# Varying an antibody Fv against a bacterial monooxygenase

The starting design is an antibody Fv modelled against an antibiotic biosynthesis monooxygenase from Gammaproteobacteria. Every structure and binding effect described here is a computed prediction, and nothing has been measured.

Target sequence: MAATFLTNSLSCCACSYTRFPVAGKVKPQFKQTFLDHMAELSAIVRQEQGCISYQQNISVDEPLTLFLYEQWQSQALLNAHLASSHMQQHLKQARPWFDWVEMKTFEAQVFDLMESNHE

Starting design: VH: QVQLVQSGAEVKKPGASVKVSCKASGYNFTDFILNWVRQATGQGLEWMGWMLPENGKAGYAQKFQGRVTMTRNTSISTAYMELSSLRSEDTAVYYCARLLAIQLGDPDQDSAVWGQGTTVTVSS VL: QSVLTQPPSVSAAPGQKVTISCSGSSSKVRHLSMYWYQQLPGTAPKLLIYSNDDRPSGIPDRFSGSKSGTSATLGITGLQTGDEADYYCGTRLSLKSLAWVFGGGTKLTVL

Modelled complex:
């Protein structure tokens, strides 16, 4: 039990990974255009090496506030993604659809709270 | 600025090994994949492999699988490529390179860059 | 044997225009950036075009790139004798791999 549980924690995010939250306020007339575009783009991005997750979200309380949560195995793999043709084309096409966009990168390590209690 | 500076020319006999070094400066060494590429005289560029500096994981072209090892020492921002069981066909200039450019990044820091090349001559 | 196919040579007179093609054999190349590298005689390659059609700082606008599907083109106008070099296209092999691939290279002769 403990060895299998620790192995699962370590195999997924044992060392570190790069988190890339992107937030933005989409202009109302472009919201559906952007969401349709993101459906196609996300299918491509999820096939890229190093992509752990790539999920487009909408704020419940502020439905023009969109949040993209990305996890990448490393900064180098995120940078390879950002250098791709589909991402550079996406960024050029989508930027005018937004009032503002904010993005930051973080290096994160997983802490498994379930393991800390029995040891 | 951003530079990749390689070790000097090597002359080797068939069956020996060679280890080429590549020192990075002017950027965060672990932020970019590093590639090794070789070029025999009068020939095209031949991709050999990639290496992730953060954790040392590497992937090799099938042609070199079993003969090449790509490593690094992050404390001195230096990558290494070792090729074993050398043959005359391995005579080439060997390059380390960042092949990708990022439009969102700093254009001076996040562009592609090549080392100056290391000539390896394999002769009997 | 190459995933990316280039003509082995092209030539044109100073002041003229030349194009260099790069054809990908895999449909996965469609979604990947095409890069072009210039290799002057006796030197390391240097980046000429990235992301299909963008130029790094210091590359004059007489160099241009385009890509449609899996095929890419490097255009050079106003040819100069200093443009005599080998030109390589390159990209990743697929989205699922970090492996890289180069075209066979094109020797440009300026007559």
């Amino acid at each position: 039990m403990a060895a299998t549980f620790l192995t699962n924690s370590l195999s997924c995010c044992a060392c570190s990974y790069t988190r890339f939250p992107v937030a933005g306020k989409v202009k109302p007339q472009f919201k559906q255009t952007f969401l349709d575009h993101m459906a196609e783009l996300s299918a491509i991005v999820r096939q890229e090496q190093g992509c752990i997750s790539y999920q487009q979200n909408i704020s419940v309380d502020e439905p023009l506030t969109l949040f993209l949560y990305e996890q990448w195995q490393s900064q180098a793999l995120l940078n390879a993604h950002l250098a791709s043709s589909h991402m550079q084309q996406h960024l050029k096409q989508a930027r005018p659809w937004f009032d503002w966009v904010e993005m930051k990168t973080f290096e994160a390590q997983v802490f498994d709270l379930m393991e800390s209690n029995h040891e | 600025q951003v530079q990749l500076v390689q070790s000097g020319a090597e002359v080797k006999k068939p069956g020996a090994s060679v280890k080429v070094s590549c020192k990075a400066s002017g950027y965060n060494f672990t932020d970019f994949i590093l590639n090794w590429v070789r070029q025999a005289t009068g020939q095209g560029l031949e991709w050999m492999g990639w290496m992730l500096p953060e954790n040392g994981k590497a992937g090799y072209a099938q042609k070199f699988q079993g003969r090449v090892t790509m490593t690094r020492n992050t404390s001195i921002s230096t990558a290494y490529m070792e090729l074993s069981s050398l043959r005359s066909e391995d005579t080439a200039v060997y390059y380390c390179a960042r092949l990708l450019a990022i439009q969102l990044g700093d254009p001076d820091q996040d562009s592609a860059v090549w080392g100056q090349g290391t000539t390896v001559t394999v002769s009997s | 044997q190459s995933v990316l196919t280039q003509p082995p040579s092209v030539s044109a007179a100073p002041g003229q225009k030349v194009t260099i093609s790069c054809s990908g054999s895999s449909s996965k190349v469609r979604h990947l950036s095409m890069y072009w590298y210039q290799q002057l005689p006796g030197t390391a390659p240097k980046l000429l075009i990235y992301s299909n059609d963008d130029r790094p700082s210091g590359i004059p606008d007489r160099f241009s790139g385009s890509k449609s599907g899996t095929s890419a083109t490097l255009g050079i106008t106003g040819l100069q004798t200093g443009d005599e070099a080998d030109y390589y296209c390159g990209t990743r092999l697929s989205l699922k791999s970090l492996a890289w691939v180069f075209g066979g290279g094109t020797k440009l002769t300026v007559l």

Binder residues are labelled VH or VL and numbered sequentially along each chain, without an antibody numbering scheme.

The Fv sits mainly against a largely helical stretch of the target from Gln75 to Lys92. VH Asp31 meets target Gln75 and Asn79, VH Leu52 rests against Leu77, and CDR-H3 covers Asn79, Ala83, Gln88 and Leu91. The light chain reaches target Gln49, Ser85, His86 and Gln88, and VL Asp54 forms a salt bridge with Lys92.

## 1. VH L100K and VL S51G

VH Leu100 lies against target Ala83, while VL Ser51 touches and hydrogen-bonds to Gln88. With lysine and glycine in their places, predicted binding is greatly reduced, and the starting design remains the working design.

The variant has no reliable pose from which to read contacts. A charge at a nonpolar contact and the loss of the serine hydroxyl are both plausible costs, but they cannot be separated.

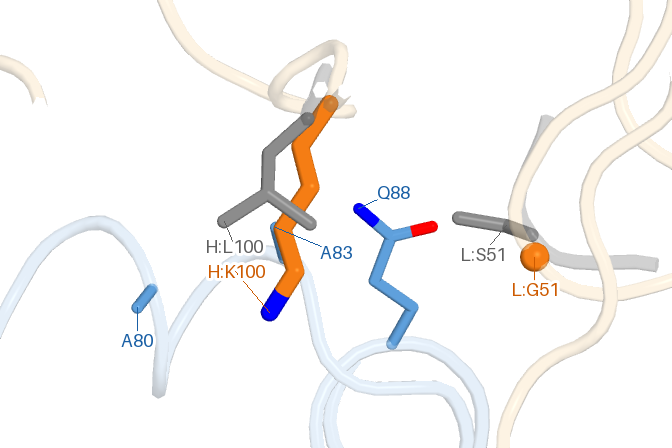
VH L100K and VL S51G, laid onto the earlier pose, with old side chains in gray, new ones in orange and target Ala80, Ala83 and Gln88 in blue. In every panel, a dashed line is a polar contact in that particular model; only those that persist from model to model count as bonds in the text.

## 2. VH E54Y

Tyrosine replaces VH Glu54 in CDR-H2, which hydrogen-bonds to target Ser16 and lies near the like-charged Glu107. Predicted binding is reduced, so the glutamate stays.

The resulting pose is too uncertain to interpret. Any relief of charge repulsion may be outweighed by the ring's bulk or a lost hydrogen bond.

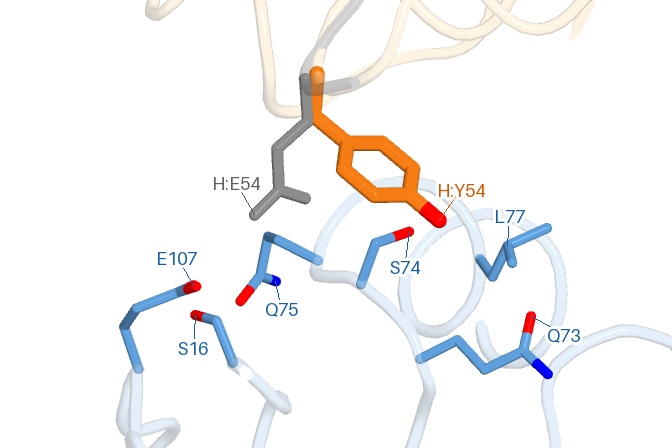
VH E54Y with target Ser16, Ser74, Gln75 and Glu107.

## 3. VL L95G

This change removes the side chain of VL Leu95, which leans on target His86 from CDR-L3. Predicted binding is improved, and the variant becomes the working design.

The glycine only grazes target Glu48 and His86. Nearby, VL Arg92 gains a hydrogen bond to the backbone of target Ala80 and contact with Ala80 and Ser84, while VH Leu104 leaves Leu91. A smaller, more flexible residue may let the loop settle so that the arginine can engage.

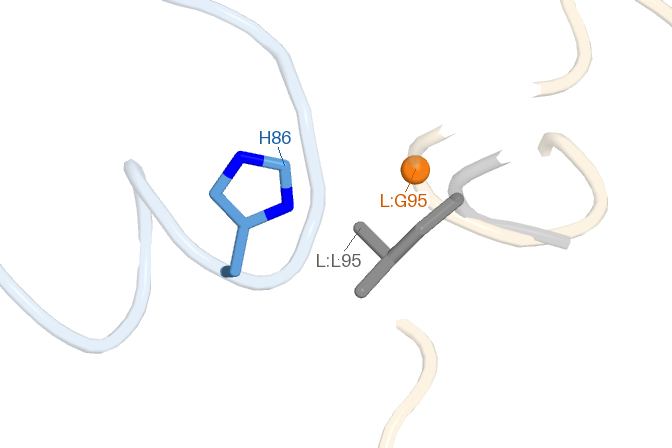
VL L95G beside target His86, with the old binder laid onto the new pose.

## 4. VH L52D and VH L104I

VH Leu52, against target Leu77, becomes aspartate. VH Leu104, now just brushing Leu82 and Met103, becomes isoleucine. Together they improve predicted binding, and both are carried forward.

VH Asp52 hydrogen-bonds to target Ser74, and VH Ile104 nestles against Leu91 and Met103. VH Ile33 gains contact with Ala76, and VH Glu54 trades a hydrogen bond with Ser74 for one with the Gln75 backbone. A short carboxylate suits a serine hydroxyl, and isoleucine's branching may fit the nonpolar patch better. Either could account for the gain.

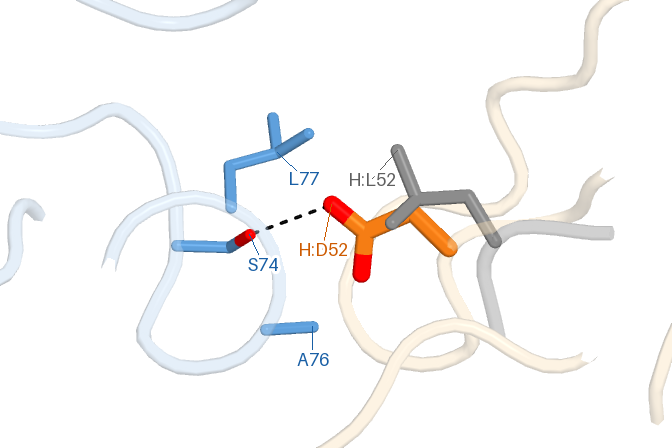
VH L52D with target Ser74, Ala76 and Leu77.

## 5. VH Q103L and VL R92I

Two polar residues become aliphatic: VH Gln103, which touches target Gln88, and VL Arg92, which engages Ala80 and Ser84. Predicted binding is essentially unchanged, and neither change is kept.

VH Leu103 lies along target Lys92, whereas VL Ile92 loses the arginine's hydrogen bond and merely skims Ser85. A gain may offset a loss, or both positions may matter little.

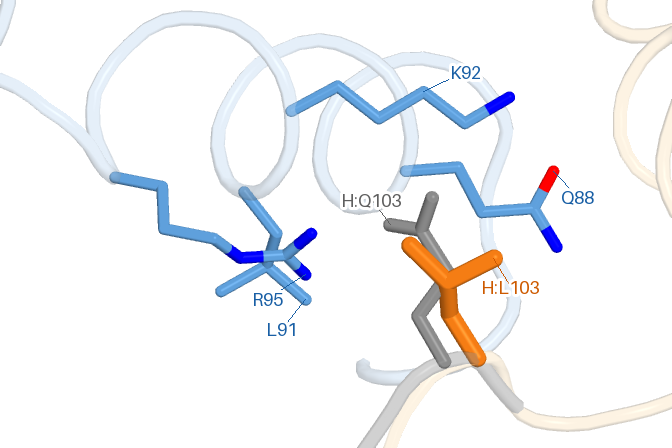
VH Q103L with target Gln88, Leu91, Lys92 and Arg95.

## 6. VH I33F and VH I102T

VH Ile33 in CDR-H1 contacts target Ala76 and Leu77, and VH Ile102 in CDR-H3 contacts Asn79. Changing them to phenylalanine and threonine sharply reduces predicted binding. Both isoleucines stay.

The phenylalanine keeps the same partners, but the threonine finds no stable one. VL Leu98 loses target Gln49, although VH Asp31 gains a backbone hydrogen bond with Ala76 and VH Ile104 reaches Leu82. Crowding by the ring or lost nonpolar contact in CDR-H3 could be responsible.

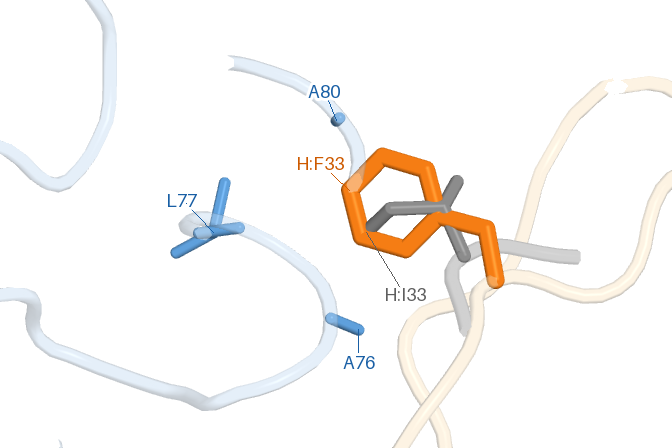
VH I33F with target Ala76, Leu77 and Ala80.

## 7. VH N55T and VH A101T

Threonine replaces both VH Asn55, at the fringe of target Gln73 and Ser74, and VH Ala101, at the fringe of Ala83 and Gln88. The result is improved predicted binding, and the working design takes both changes.

Both threonines remain peripheral, while VH Trp50 gains contact with target Leu77. Their own contacts do not explain the result. One or both may help shape the loops through β-branching.

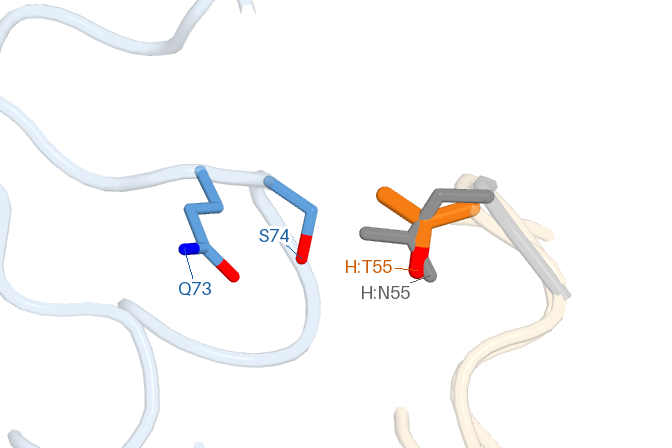
VH N55T beside target Gln73 and Ser74.

## 8. VH I33E

VH Ile33, now resting on target Ala76, becomes glutamate. Predicted binding is reduced, and the variant is set aside.

The glutamate makes only glancing contact with target Ala76 and Ala80. VH Leu100 picks up Ala80, but VH Trp50 loses Leu77, VL Lys96 loses Gln47, and VL Arg92 loses its hydrogen bond to Ala80. A carboxylate probably suits this nonpolar surface poorly, since alanine side chains cannot replace the water it must shed.

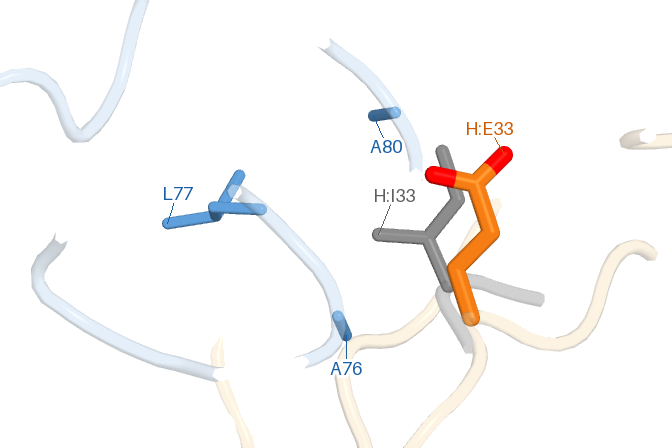
VH I33E with target Ala76, Leu77 and Ala80.

## 9. VH I33F and VL L98Q

Phenylalanine replaces VH Ile33 over target Ala76, and glutamine replaces VL Leu98 against Gln49. A large reduction in predicted binding follows, leaving the working design as it is.

VH Phe33 touches target Ala76 and Leu77, VL Gln98 hydrogen-bonds to Gln49, and contact around Ala80 grows. However, VH Lys57 loses its hydrogen bond to Gln49, VH Trp50 loses Leu77, and VL Lys96 loses Gln47. The ring is a suspect because variant 6 shares it, though it is not tested alone, and the glutamine may also displace VH Lys57.

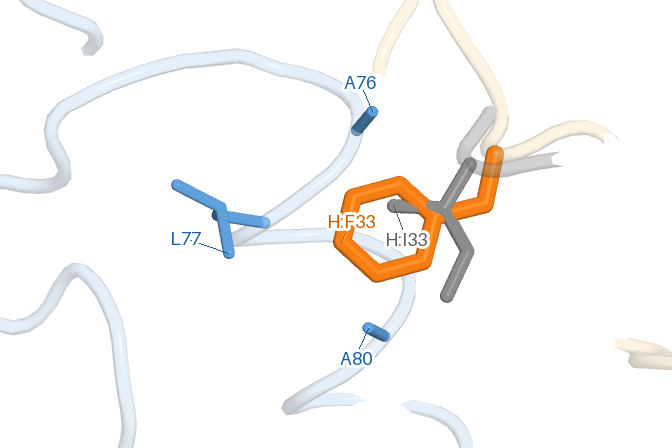
VH I33F beside target Ala76, Leu77 and Ala80.

## 10. VH D31I and VH I102Y

VH Asp31 touches target Gln75 and hydrogen-bonds through its backbone to Asn79, while VH Ile102 now sits against Leu82. With isoleucine and tyrosine there, predicted binding is reduced. Neither is adopted.

VH Ile31 preserves the aspartate's contacts. VH Tyr102 meets target Leu82 and Ala83, and its backbone hydrogen-bonds to Asn79, yet the salt bridge from VL Asp54 to Lys92 disappears. Fitting the larger ring may shift the Fv at the expense of that ion pair.

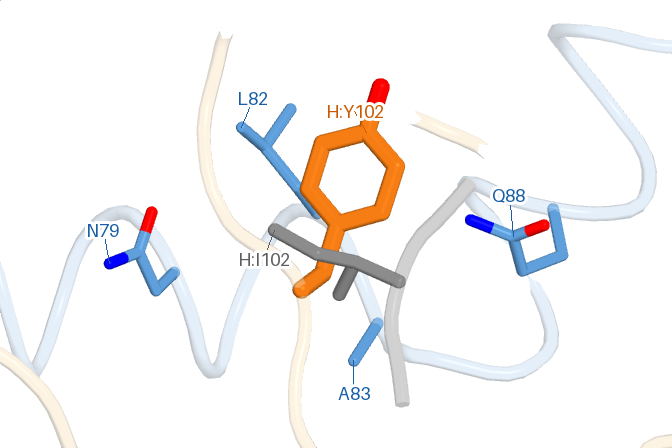
VH I102Y with target Asn79, Leu82, Ala83 and Gln88.

## 11. VH Q103Y and VL L32S

Tyrosine replaces VH Gln103, which now has no consistent target partner. Serine replaces VL Leu32, which brushes Ser85 and Gln89. Predicted binding is strongly reduced, and both changes are dropped.

The tyrosine lies across target Gln88, Leu91 and Lys92, and the serine grazes Ser85. VH Ile33 gains target Leu77 as VH Trp50 loses it, and VL Lys96 loses Glu48. The ring may disturb the overall fit despite its added contact, or the leucine may be needed to support CDR-L1.

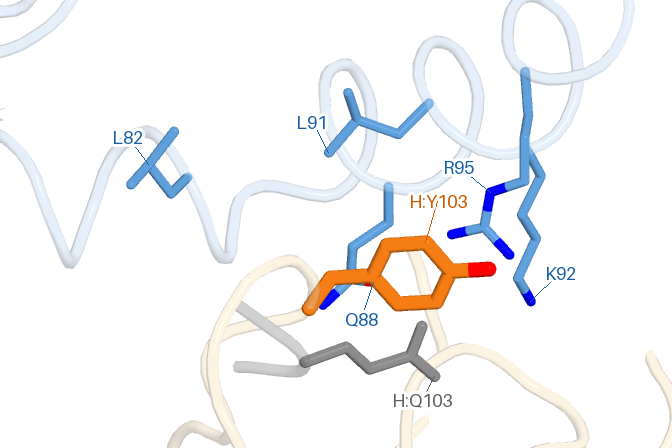
VH Q103Y with target Leu82, Gln88, Leu91 and Lys92.

## 12. VH D52F

VH Asp52, hydrogen-bonded to target Ser74, becomes phenylalanine. This change greatly reduces predicted binding, so the aspartate is retained.

The ring contacts target Leu77, as the original leucine does in the starting design, and the Ser74 bond is gone. VH Trp50 loses Gln49 and Leu77, and VH Ile33 loses Ala76, although VL Ser51 gains Gln88. A short polar residue here probably both satisfies the serine and leaves its neighbours room.

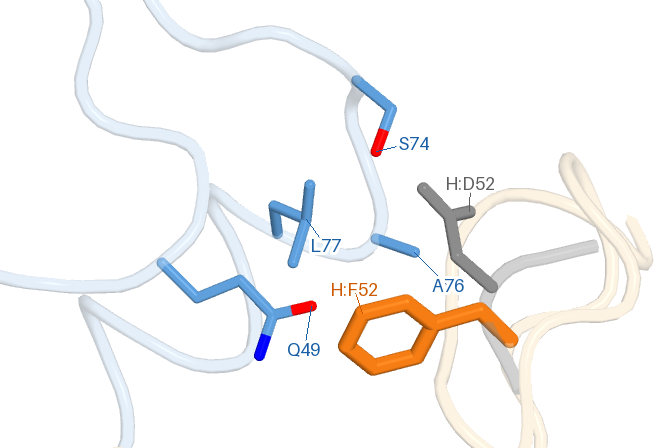
VH D52F with target Gln49, Ser74, Ala76 and Leu77.

## 13. VH E54L and VH I104P

VH Glu54 touches target Ser74 and hydrogen-bonds to the Gln75 backbone, still close to Glu107. VH Ile104 contacts Met103. Substituting leucine and proline leaves predicted binding about unchanged, and the working design stands.

The leucine keeps only the Ser74 contact, the proline has no lasting partner, and VH Ile102 loses target Leu82. Removing charge repulsion without adding a tyrosine's bulk may compensate for these losses.

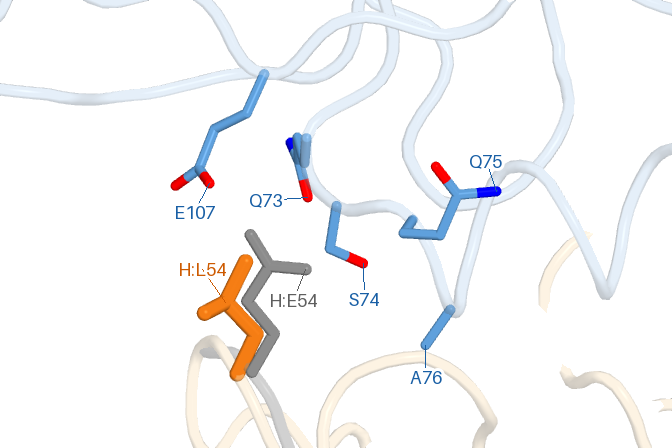
VH E54L with target Ser74, Gln75 and Glu107.

## 14. VH T30F and VH L100Y

Aromatic residues replace VH Thr30, which skims target Ala76, and VH Leu100, which rests on Ala83. Predicted binding is effectively unchanged, and the pair is not carried forward.

VH Phe30 forms a backbone-to-backbone hydrogen bond with target Ala76, and VH Tyr100 keeps the Ala83 contact. Both sites seem to have room for a ring, with no net benefit from the pair.

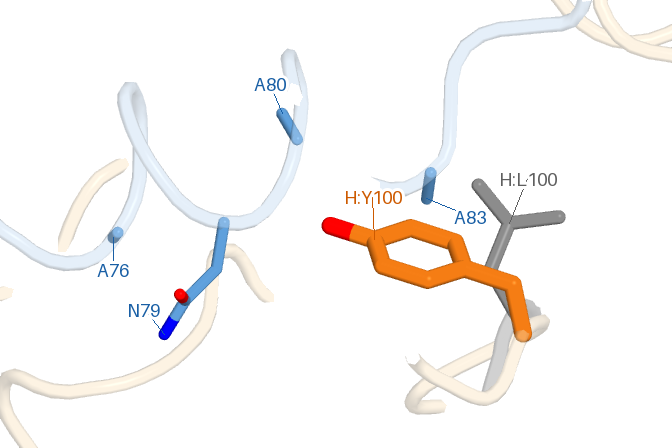
VH L100Y with target Ala76, Asn79, Ala80 and Ala83.

## The final design

The best design is variant 7, carrying VL L95G and VH L52D, N55T, A101T and L104I. Its predicted binding is greatly improved over the start, and its interface is modelled with moderate confidence.

Final sequence: VH: QVQLVQSGAEVKKPGASVKVSCKASGYNFTDFILNWVRQATGQGLEWMGWMDPETGKAGYAQKFQGRVTMTRNTSISTAYMELSSLRSEDTAVYYCARLLTIQIGDPDQDSAVWGQGTTVTVSS VL: QSVLTQPPSVSAAPGQKVTISCSGSSSKVRHLSMYWYQQLPGTAPKLLIYSNDDRPSGIPDRFSGSKSGTSATLGITGLQTGDEADYYCGTRLSGKSLAWVFGGGTKLTVL

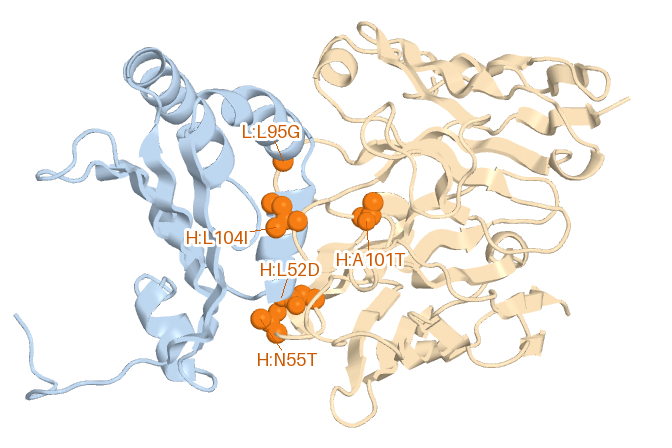
The final complex, with the target in pale blue, the binder in pale orange and side chains that differ from the start as orange spheres.

## What this target wants from a binder

The predictions most clearly favor a close fit around target Ser74, Ala76 and Leu77. This calls for a short hydrogen-bond acceptor such as aspartate at VH 52, a medium aliphatic residue such as isoleucine at VH 33, and room for VH Trp50 to reach Leu77.

In CDR-H3, nonpolar residues at VH 100, 102 and 104 cover target Ala83, Leu82 and Met103, though paired changes suggest latitude at 100 and 104. Glycine is favored at VL 95, and threonines at VH 55 and 101 are favored as a pair. Polar contacts complete the modelled interface: VH Lys57 with target Gln49 and Gln73, VL Lys96 with Gln47 to Gln49, VL Arg92 with the Ala80 backbone, and VL Asp54 with Lys92.

Single changes argue against glutamate at VH 33, phenylalanine at VH 52 and tyrosine at VH 54. Paired changes, with less certain blame, argue against phenylalanine at VH 33, lysine at VH 100, threonine or tyrosine at VH 102 and tyrosine at VH 103, along with VL L32S, S51G and L98Q. Overall, the predictions favor compact side chains that preserve their neighbours' contacts over large rings that add contacts of their own.